# Tuning a minibinder against an HPt domain-containing protein

The target, an HPt domain-containing protein: MPGISHLDQAATQELRNIMGNEFALLVQTFIRDSAQRIEAIRSAVTGVDADALRRAAHSFKGSAGNMGAPRLAELCRSLEELGRVGDATSAFPLIDELVIEYGAVERELTALLR

The starting design, a 78-residue minibinder: MNKEEIKEMLEFFEQIMKKLEKHLDPKEAKDFEDDFDEFFKEPEKPDGDDEDEIIDAFSNMFNYLLELIVKVRKKKKQ

Predicted starting complex, target first:
């Protein structure tokens, strides 16, 4: 997405200020955690397990929001809702959007480590 | 997650908790220290030691840590 930041710049700068030297580790931990949650979401949708979808999306929504990635968090909220209402099979297009948005978030976070 | 990744994440959480405790009054710091110890206290024979439950636990603790960082951020702005 050219010209659009996927991070809340003020929120991410405050995280850098508080974390100092540990900001790089925070980002690396988020990336590792996100990869696990995306895989859990994929597995839940493939296996038509709405509760697993709800749980994984709920957790990812929290971390994405707190890391300053509001669109990623909103996609997770939508996935969580599909899991809540028992409709895991409608989630496939949202997974495609989630992966694209996460990739942009990951690139912007990684750029902050330089 | 393998054993090395789990150890790295636990070390990360300890480092961050120590950094954040400086911004808390003594009671808040004690409460967070106790929560951290209890949250990462592993049962002698954990019933939920399969990979999915372990991943969920770390994700929940990561969310807890992030919310604490946001709280500290709000205190510094005041």
């Amino acid at each position: 997405m050219p010209g659009i930041s996927h991070l809340d710049q003020a929120a991410t700068q405050e995280l850098r200020n508080i974390m100092g030297n540990e900001f790089a580790l925070l980002v690396q931990t988020f990336i590792r955690d996100s990869a696990q949650r995306i895989e859990a979401i994929r597995s839940a949708v493939t296996g038509v397990d709405a509760d697993a979808l709800r749980r994984a999306a709920h957790s990812f929504k929290g971390s994405a929001g707190n890391m300053g990635a509001p669109r990623l968090a909103e996609l997770c909220r939508s996935l969580e809702e599909l899991g809540r209402v028992g409709d895991a099979t409608s989630a496939f297009p949202l997974i495609d959007e989630l992966v694209i948005e996460y990739g942009a978030v990951e690139r912007e976070l990684t750029a902050l480590l330089r | 997650m393998n054993k090395e990744e789990i150890k790295e994440m636990l070390e990360f959480f300890e480092q961050i908790m120590k950094k954040l405790e400086k911004h808390l009054d003594p009671k808040e710091a004690k409460d967070f220290e106790d929560d951290f110890d209890e949250f990462f206290k592993e049962p002698e024979k954990p019933d939920g030691d399969d990979e999915d439950e372990i991943i969920d636990a770390f994700s929940n603790m990561f969310n807890y840590l992030l919310e604490l960082i946001v709280k500290v951020r709000k205190k510094k702005k005041q």

The site is mostly helical. Target L15, I18, M19, L25, L26, F30 and M67 form a hydrophobic patch, bordered by charged and polar residues such as target E14, E22, R32, D33, R37 and N66. The binder covers it with helix 1 (F12, I16, K19) and helix 3 (notably F62, L66 and I69).

All structures and changes in binding here are computed, not measured. Each mutant is built on the running best and compared with it. Residues belong to the binder unless marked as the target's.

## 1. Q15R/S59F

When introduced into this binder, Q15R/S59F has no clear effect on predicted binding. R15 gains a salt bridge to target E22, while F59 trades serine's hydrogen bonds to target D33 and R37 for packing against target D33, Q36 and R37. Contacts with target S63 are lost, so gains and losses may cancel. The starting design stays.

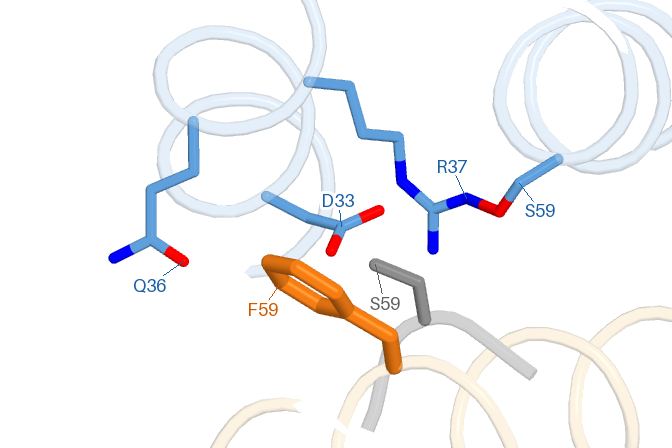
S59F beside target D33, Q36, R37 and S59, with the old side chain gray, the new one orange and target residues blue. These views use one predicted model apiece and draw its polar contacts as dashes; the description keeps to bonds found in a majority of the models.

## 2. F12E/K19H

The F12E/K19H pair boosts predicted affinity and becomes the running best. E12 gives up phenylalanine's contacts with target L26 and T29 but forms a salt bridge to target R32. H19 exchanges lysine's salt bridge with target E22 for hydrogen bonds to the backbone of target I18 and M19, and Q15 now engages target E22. Either mutation could account for the gain.

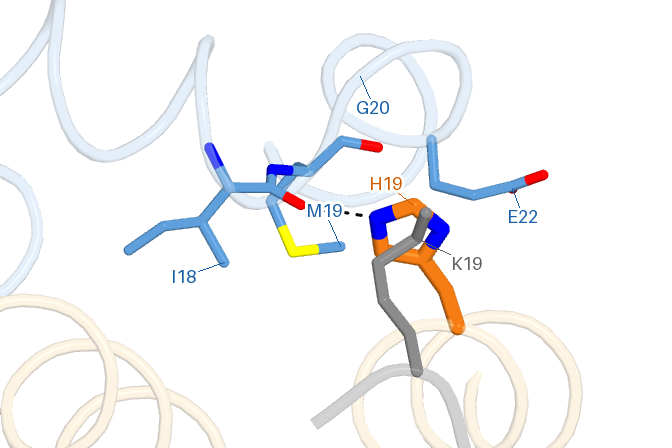
K19H with target I18, M19, G20 and E22.

## 3. S59A/V70S

The short version for S59A/V70S: likely no change in predicted binding. A59 rests against target R37 without serine's hydrogen bonds, and S70 loses a faint contact with target N66. Those interactions appear dispensable, and neither mutation is kept.

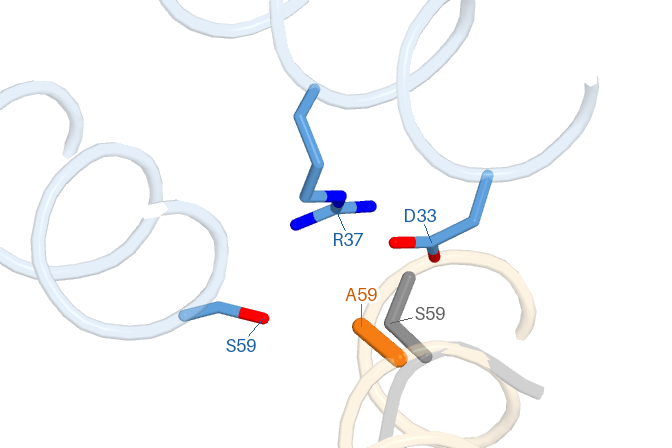
S59A with target D33, R37 and S59.

## 4. E12I

The binder bearing E12I is predicted to stick about as well as the running best, which stays. Isoleucine still meets target L25, but the salt bridge to target R32 goes, as do Q15's contacts with target E22. The bridge therefore seems inessential, perhaps because hydrophobic contact can substitute for it.

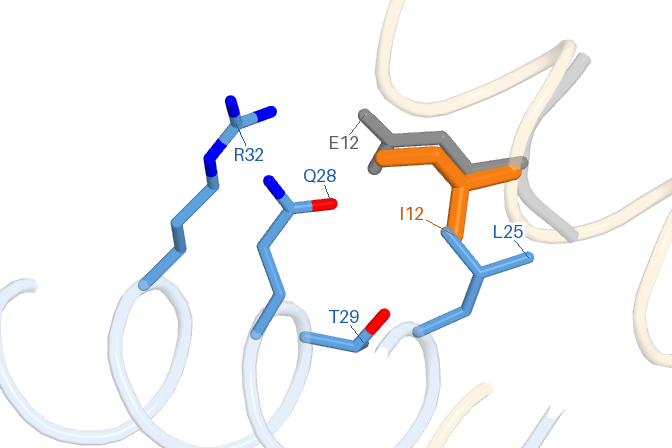
E12I with target L25, Q28, T29 and R32.

## 5. E12R/R73K

Owing to E12R/R73K, the modelled complex weakens, and the pair is dropped. R12 pairs with target E22 instead of target R32, and Q15 loses its hold on that glutamate. K73 keeps arginine's contacts with target E14 and I18. A positive charge near target R32 is the likelier problem, though it is not tested alone.

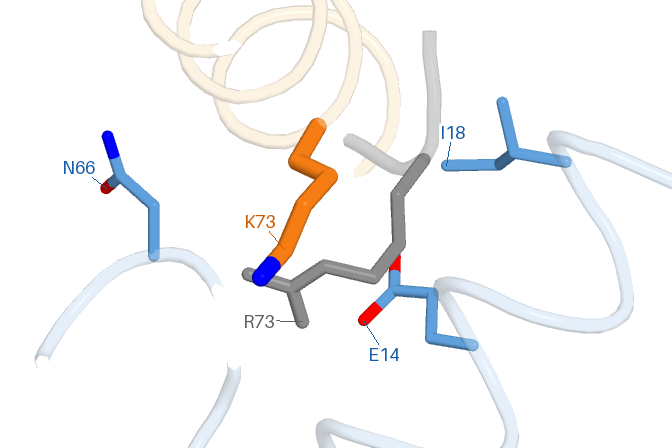
R73K with target E14, I18 and N66.

## 6. M9I

Should M9I be made, recognition of the target is predicted to improve, and this mutant becomes the running best. Isoleucine lies against target R32 just as methionine does, while distant R73 gains a salt bridge to target E14. The local contacts do not explain the gain; a less flexible side chain may help seat helix 1.

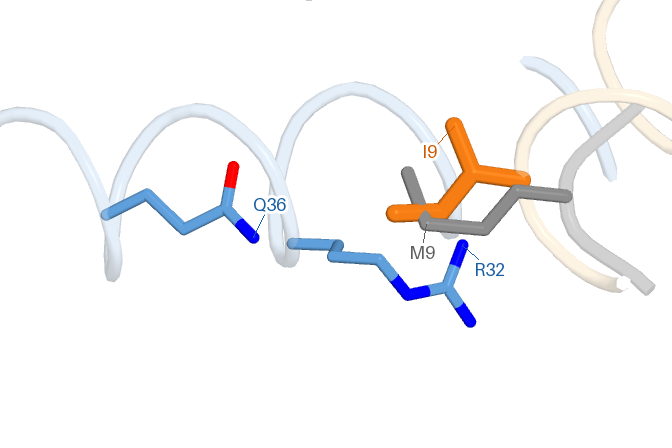
M9I with target R32 and Q36.

## 7. Q15L/L20Q

When introduced into this binder, Q15L/L20Q severely impairs predicted binding and is discarded. Leucine cannot make Q15's hydrogen bond to target E22 and leaves the interface, while I9 and E12 lose target R32. Position 20 only grazes the target before and after, so any harm from glutamine there may come through the binder's own packing.

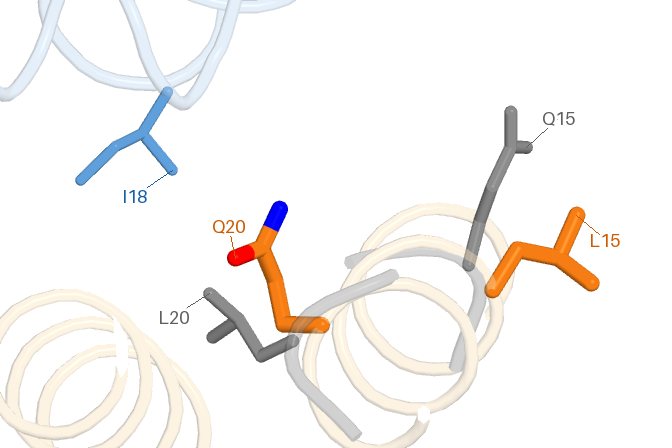
Q15L/L20Q near target I18, with the old binder laid onto the new pose.

## 8. D56R/N63T

The D56R/N63T pair greatly compromises predicted affinity and is not kept. D56R removes a salt bridge to target R37 and puts a like charge near it. T63 loses asparagine's hydrogen bonds to target S59 and the backbone of target S63. Both mutations strip polar anchors from helix 3, and either could be costly.

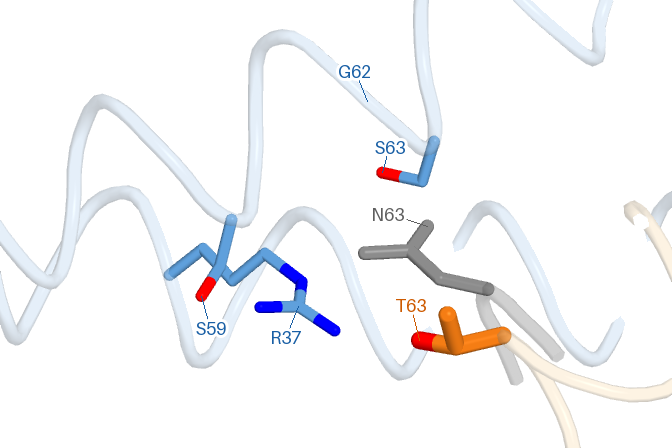
N63T with target R37, S59, G62 and S63.

## 9. E12L/I55G

The short version for E12L/I55G: much worse predicted binding, so the running best stands. L12 keeps target L25 but loses the polar links to target T29 and R32, and G55 gives up packing against target Q36. Since the similar E12I is tolerated, suspicion falls on glycine, which also tends to destabilize helices.

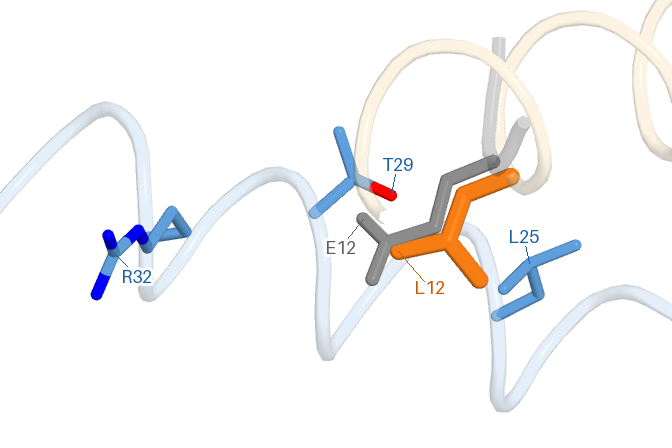
E12L with target L25, T29 and R32.

## 10. S59Q

The binder bearing S59Q is expected to hold the target about as well as the running best, and is not adopted. Q59 stays against target R37 but loses the hydrogen bond to target D33. Nearby, N63 gains a hydrogen bond to target R37 and loses one to target S63, suggesting that this polar network can rearrange at little cost.

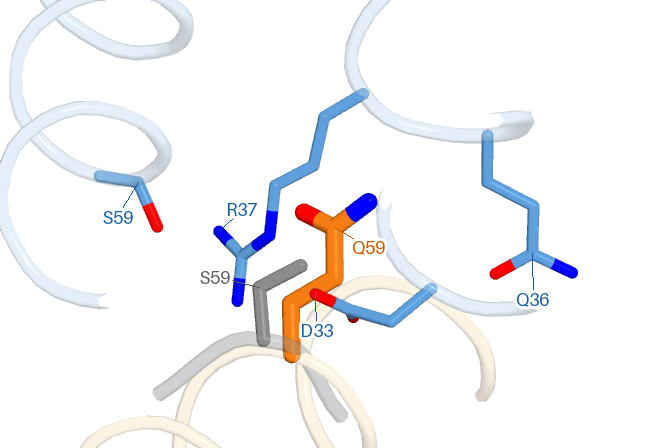
S59Q with target D33, Q36, R37 and S59.

## 11. Q15R/N63D

With Q15R/N63D, the modelled complex stays about as strong as before, and the running best is unchanged. R15 forms a salt bridge with target E22. D63 forms another with target R37 and still hydrogen-bonds to target S59. Both replacements keep a polar partner, which may explain why they are tolerated.

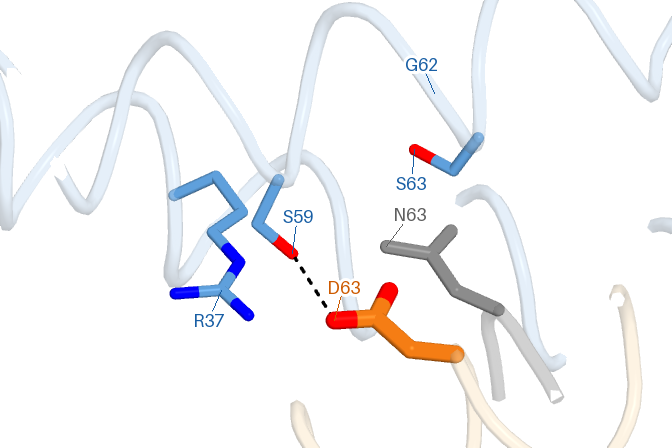
N63D with target R37, S59, G62 and S63.

## 12. E12K/E67W

Should E12K/E67W be made, predicted recognition deteriorates sharply, so the pair is set aside. No reliable binding arrangement emerges, leaving the new contacts unknown. In the running best, E12 pairs with target R32 and E67 hydrogen-bonds to target N66. Charge reversal at the former or bulk at the latter could be responsible.

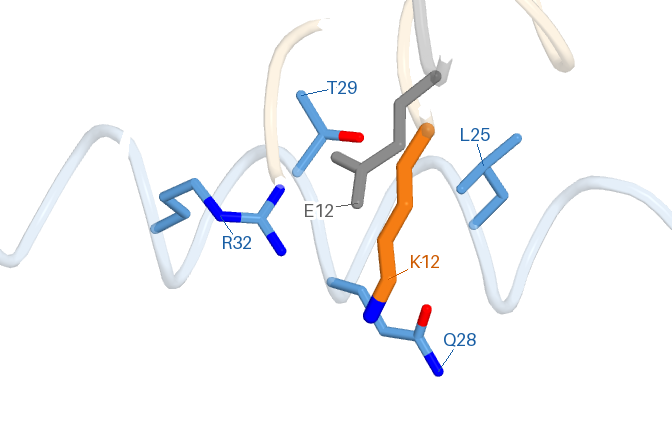
E12K laid onto the earlier design's pose, with target L25, Q28, T29 and R32.

## 13. L66F/I69L

When introduced into this binder, L66F/I69L strongly impairs predicted binding and is rejected. F66 loses target L26, and L69 retains target L15 but loses target I18, M19 and L26. N63's hydrogen bonds disappear too. Both replacements are hydrophobic, so this patch appears to select for shape as well.

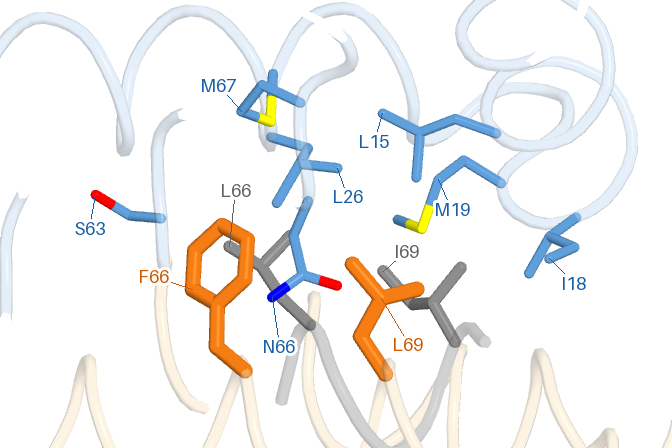
L66F/I69L with target L15, I18, M19, L26, S63, N66 and M67.

## 14. I16A/F62Y

The I16A/F62Y pair compromises predicted affinity and is dropped. Alanine loses isoleucine's contacts with target M19, L25 and L26, whereas Y62 keeps phenylalanine's neighbours and adds a hydrogen bond to target S63. The binder shifts, and E12 and Q15 lose polar links. Lost bulk at position 16 is a plausible cause, though tyrosine may contribute.

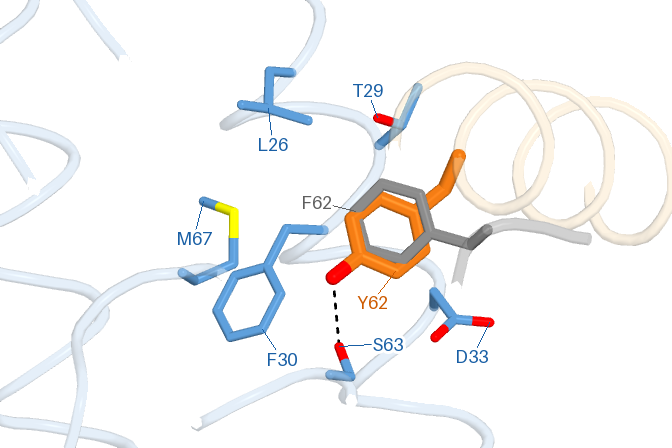
F62Y with target L26, T29, F30, D33, S63 and M67.

## 15. E67Y/K77H

The short version for E67Y/K77H: worse predicted binding, and neither mutation is kept. Y67 loses the hydrogen bond to target N66, and H77 loses the salt bridge to target E14. Histidine is shorter than lysine and mostly neutral, so it probably makes a poorer partner for that glutamate.

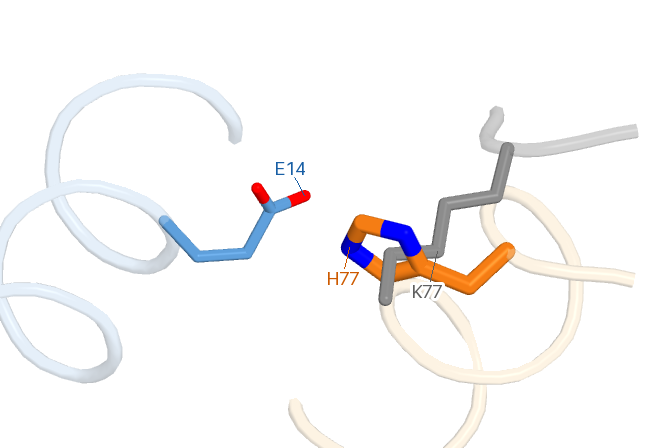
K77H with target E14.

## 16. H23N

The binder bearing H23N is predicted to stick less well than the running best, so histidine stays. Both side chains only brush target I18, and the contacts do not explain the loss.

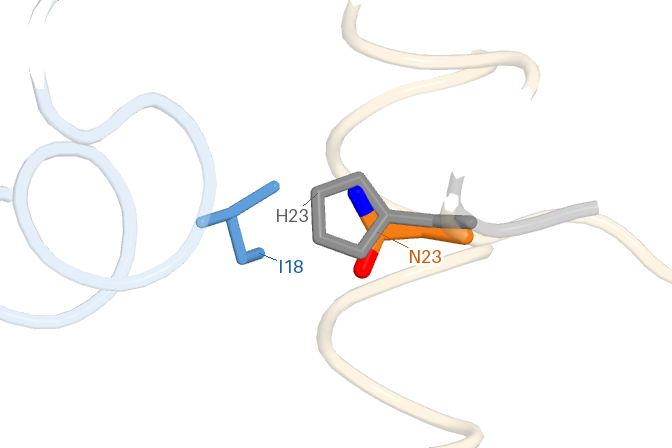
H23N with target I18.

## 17. H19D/I69Q

Owing to H19D/I69Q, the modelled complex weakens drastically, and the pair is discarded. The mutant cannot be placed on the target with confidence. Aspartate may be repelled by target E22, where H19 sits while bonding to the target backbone. Glutamine probably suits I69's hydrophobic neighbours, target L15, I18, M19 and L26, poorly.

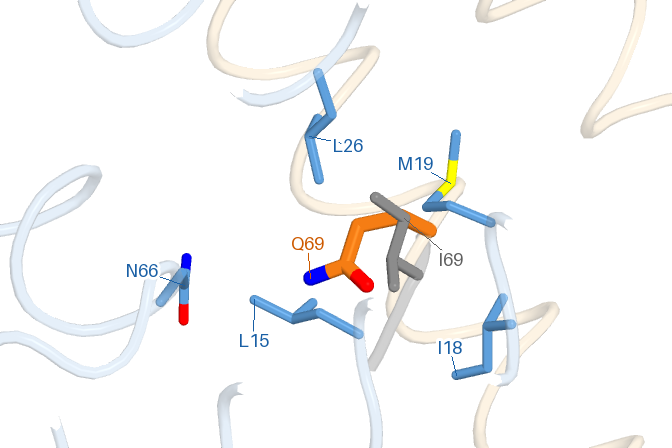
I69Q laid onto the earlier design's pose, with target L15, I18, M19, L26 and N66.

## 18. S59I/E67D

Should S59I/E67D be made, recognition is expected to deteriorate badly, so the running best stands. The modelled arrangement is too uncertain to show new contacts. Position 59 accepts alanine, glutamine and phenylalanine, making size alone an unlikely cause. Isoleucine's branching near the backbone may fit poorly, or the shorter D67 may fail to reach target N66.

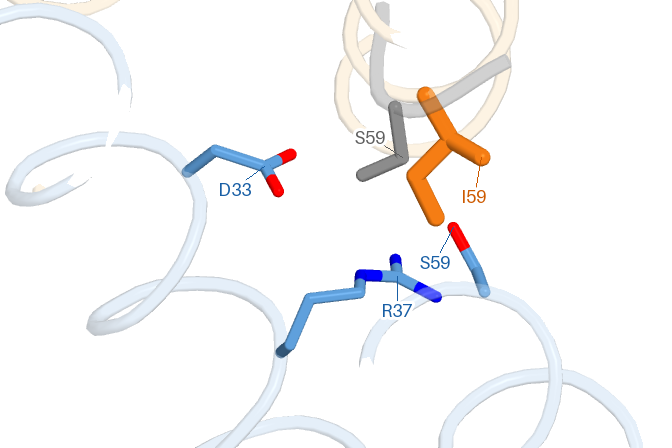
S59I laid onto the earlier design's pose, with target D33, R37 and S59.

## 19. S59F/R73Q

When introduced into this binder, S59F/R73Q improves predicted binding and becomes the running best. F59 spreads across target D33, Q36 and R37, while Q73 stays against target E14 and I18 without arginine's salt bridge. I16, H23 and N63 gain contacts with target T29, I18 and R37 respectively, although contacts with target S63 are lost. Broader packing may help, but S59F brings no gain alongside Q15R in mutant 1, so it cannot take sole credit.

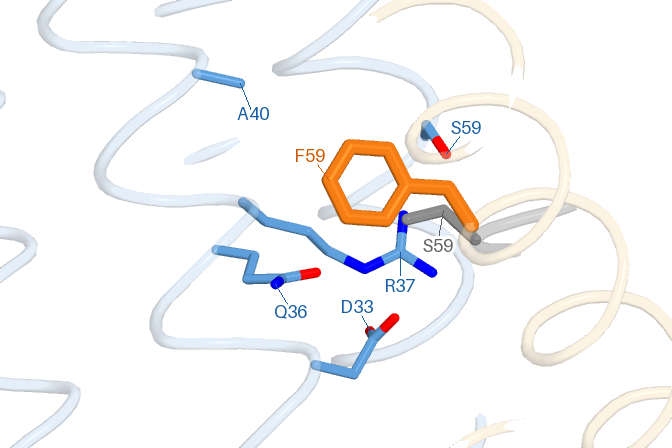
S59F with target D33, Q36, R37, A40 and S59.

## What this target wants

The best design overall carries M9I/F12E/K19H/S59F/R73Q and is predicted to bind far better than the start.

Its sequence: MNKEEIKEILEEFEQIMKHLEKHLDPKEAKDFEDDFDEFFKEPEKPDGDDEDEIIDAFFNMFNYLLELIVKVQKKKKQ

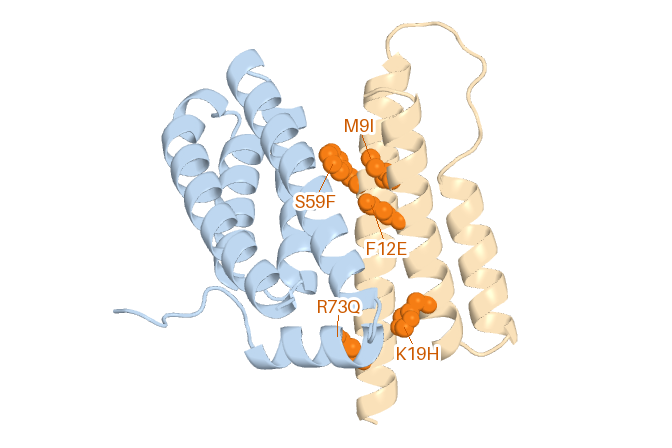
The final complex, with the target pale blue, the binder pale orange and side chains that differ from the start shown as orange spheres.

The predictions favor a closely fitted hydrophobic core of I16, F62, L66 and I69 over the patch around target M19 and L26. Around it, they favor isoleucine at 9, histidines at 19 and 23 beside target I18, and complementary polar partners: glutamine or arginine at 15 for target E22, D56 for target R37, asparagine or aspartate at 63 for target S59, E67 for target N66, and K77 for target E14. Position 12 accepts glutamate or isoleucine. Position 59 is fairly permissive, with phenylalanine accompanying Q73 in the best design.

The predictions disfavor reshaping the core or making it polar, placing positive charge at 12 or 56 near the target's arginines, putting glycine at 55, and removing the polar partners at 15, 63 or 67. Most of these lessons come from paired mutations, so the contribution of each residue remains an inference.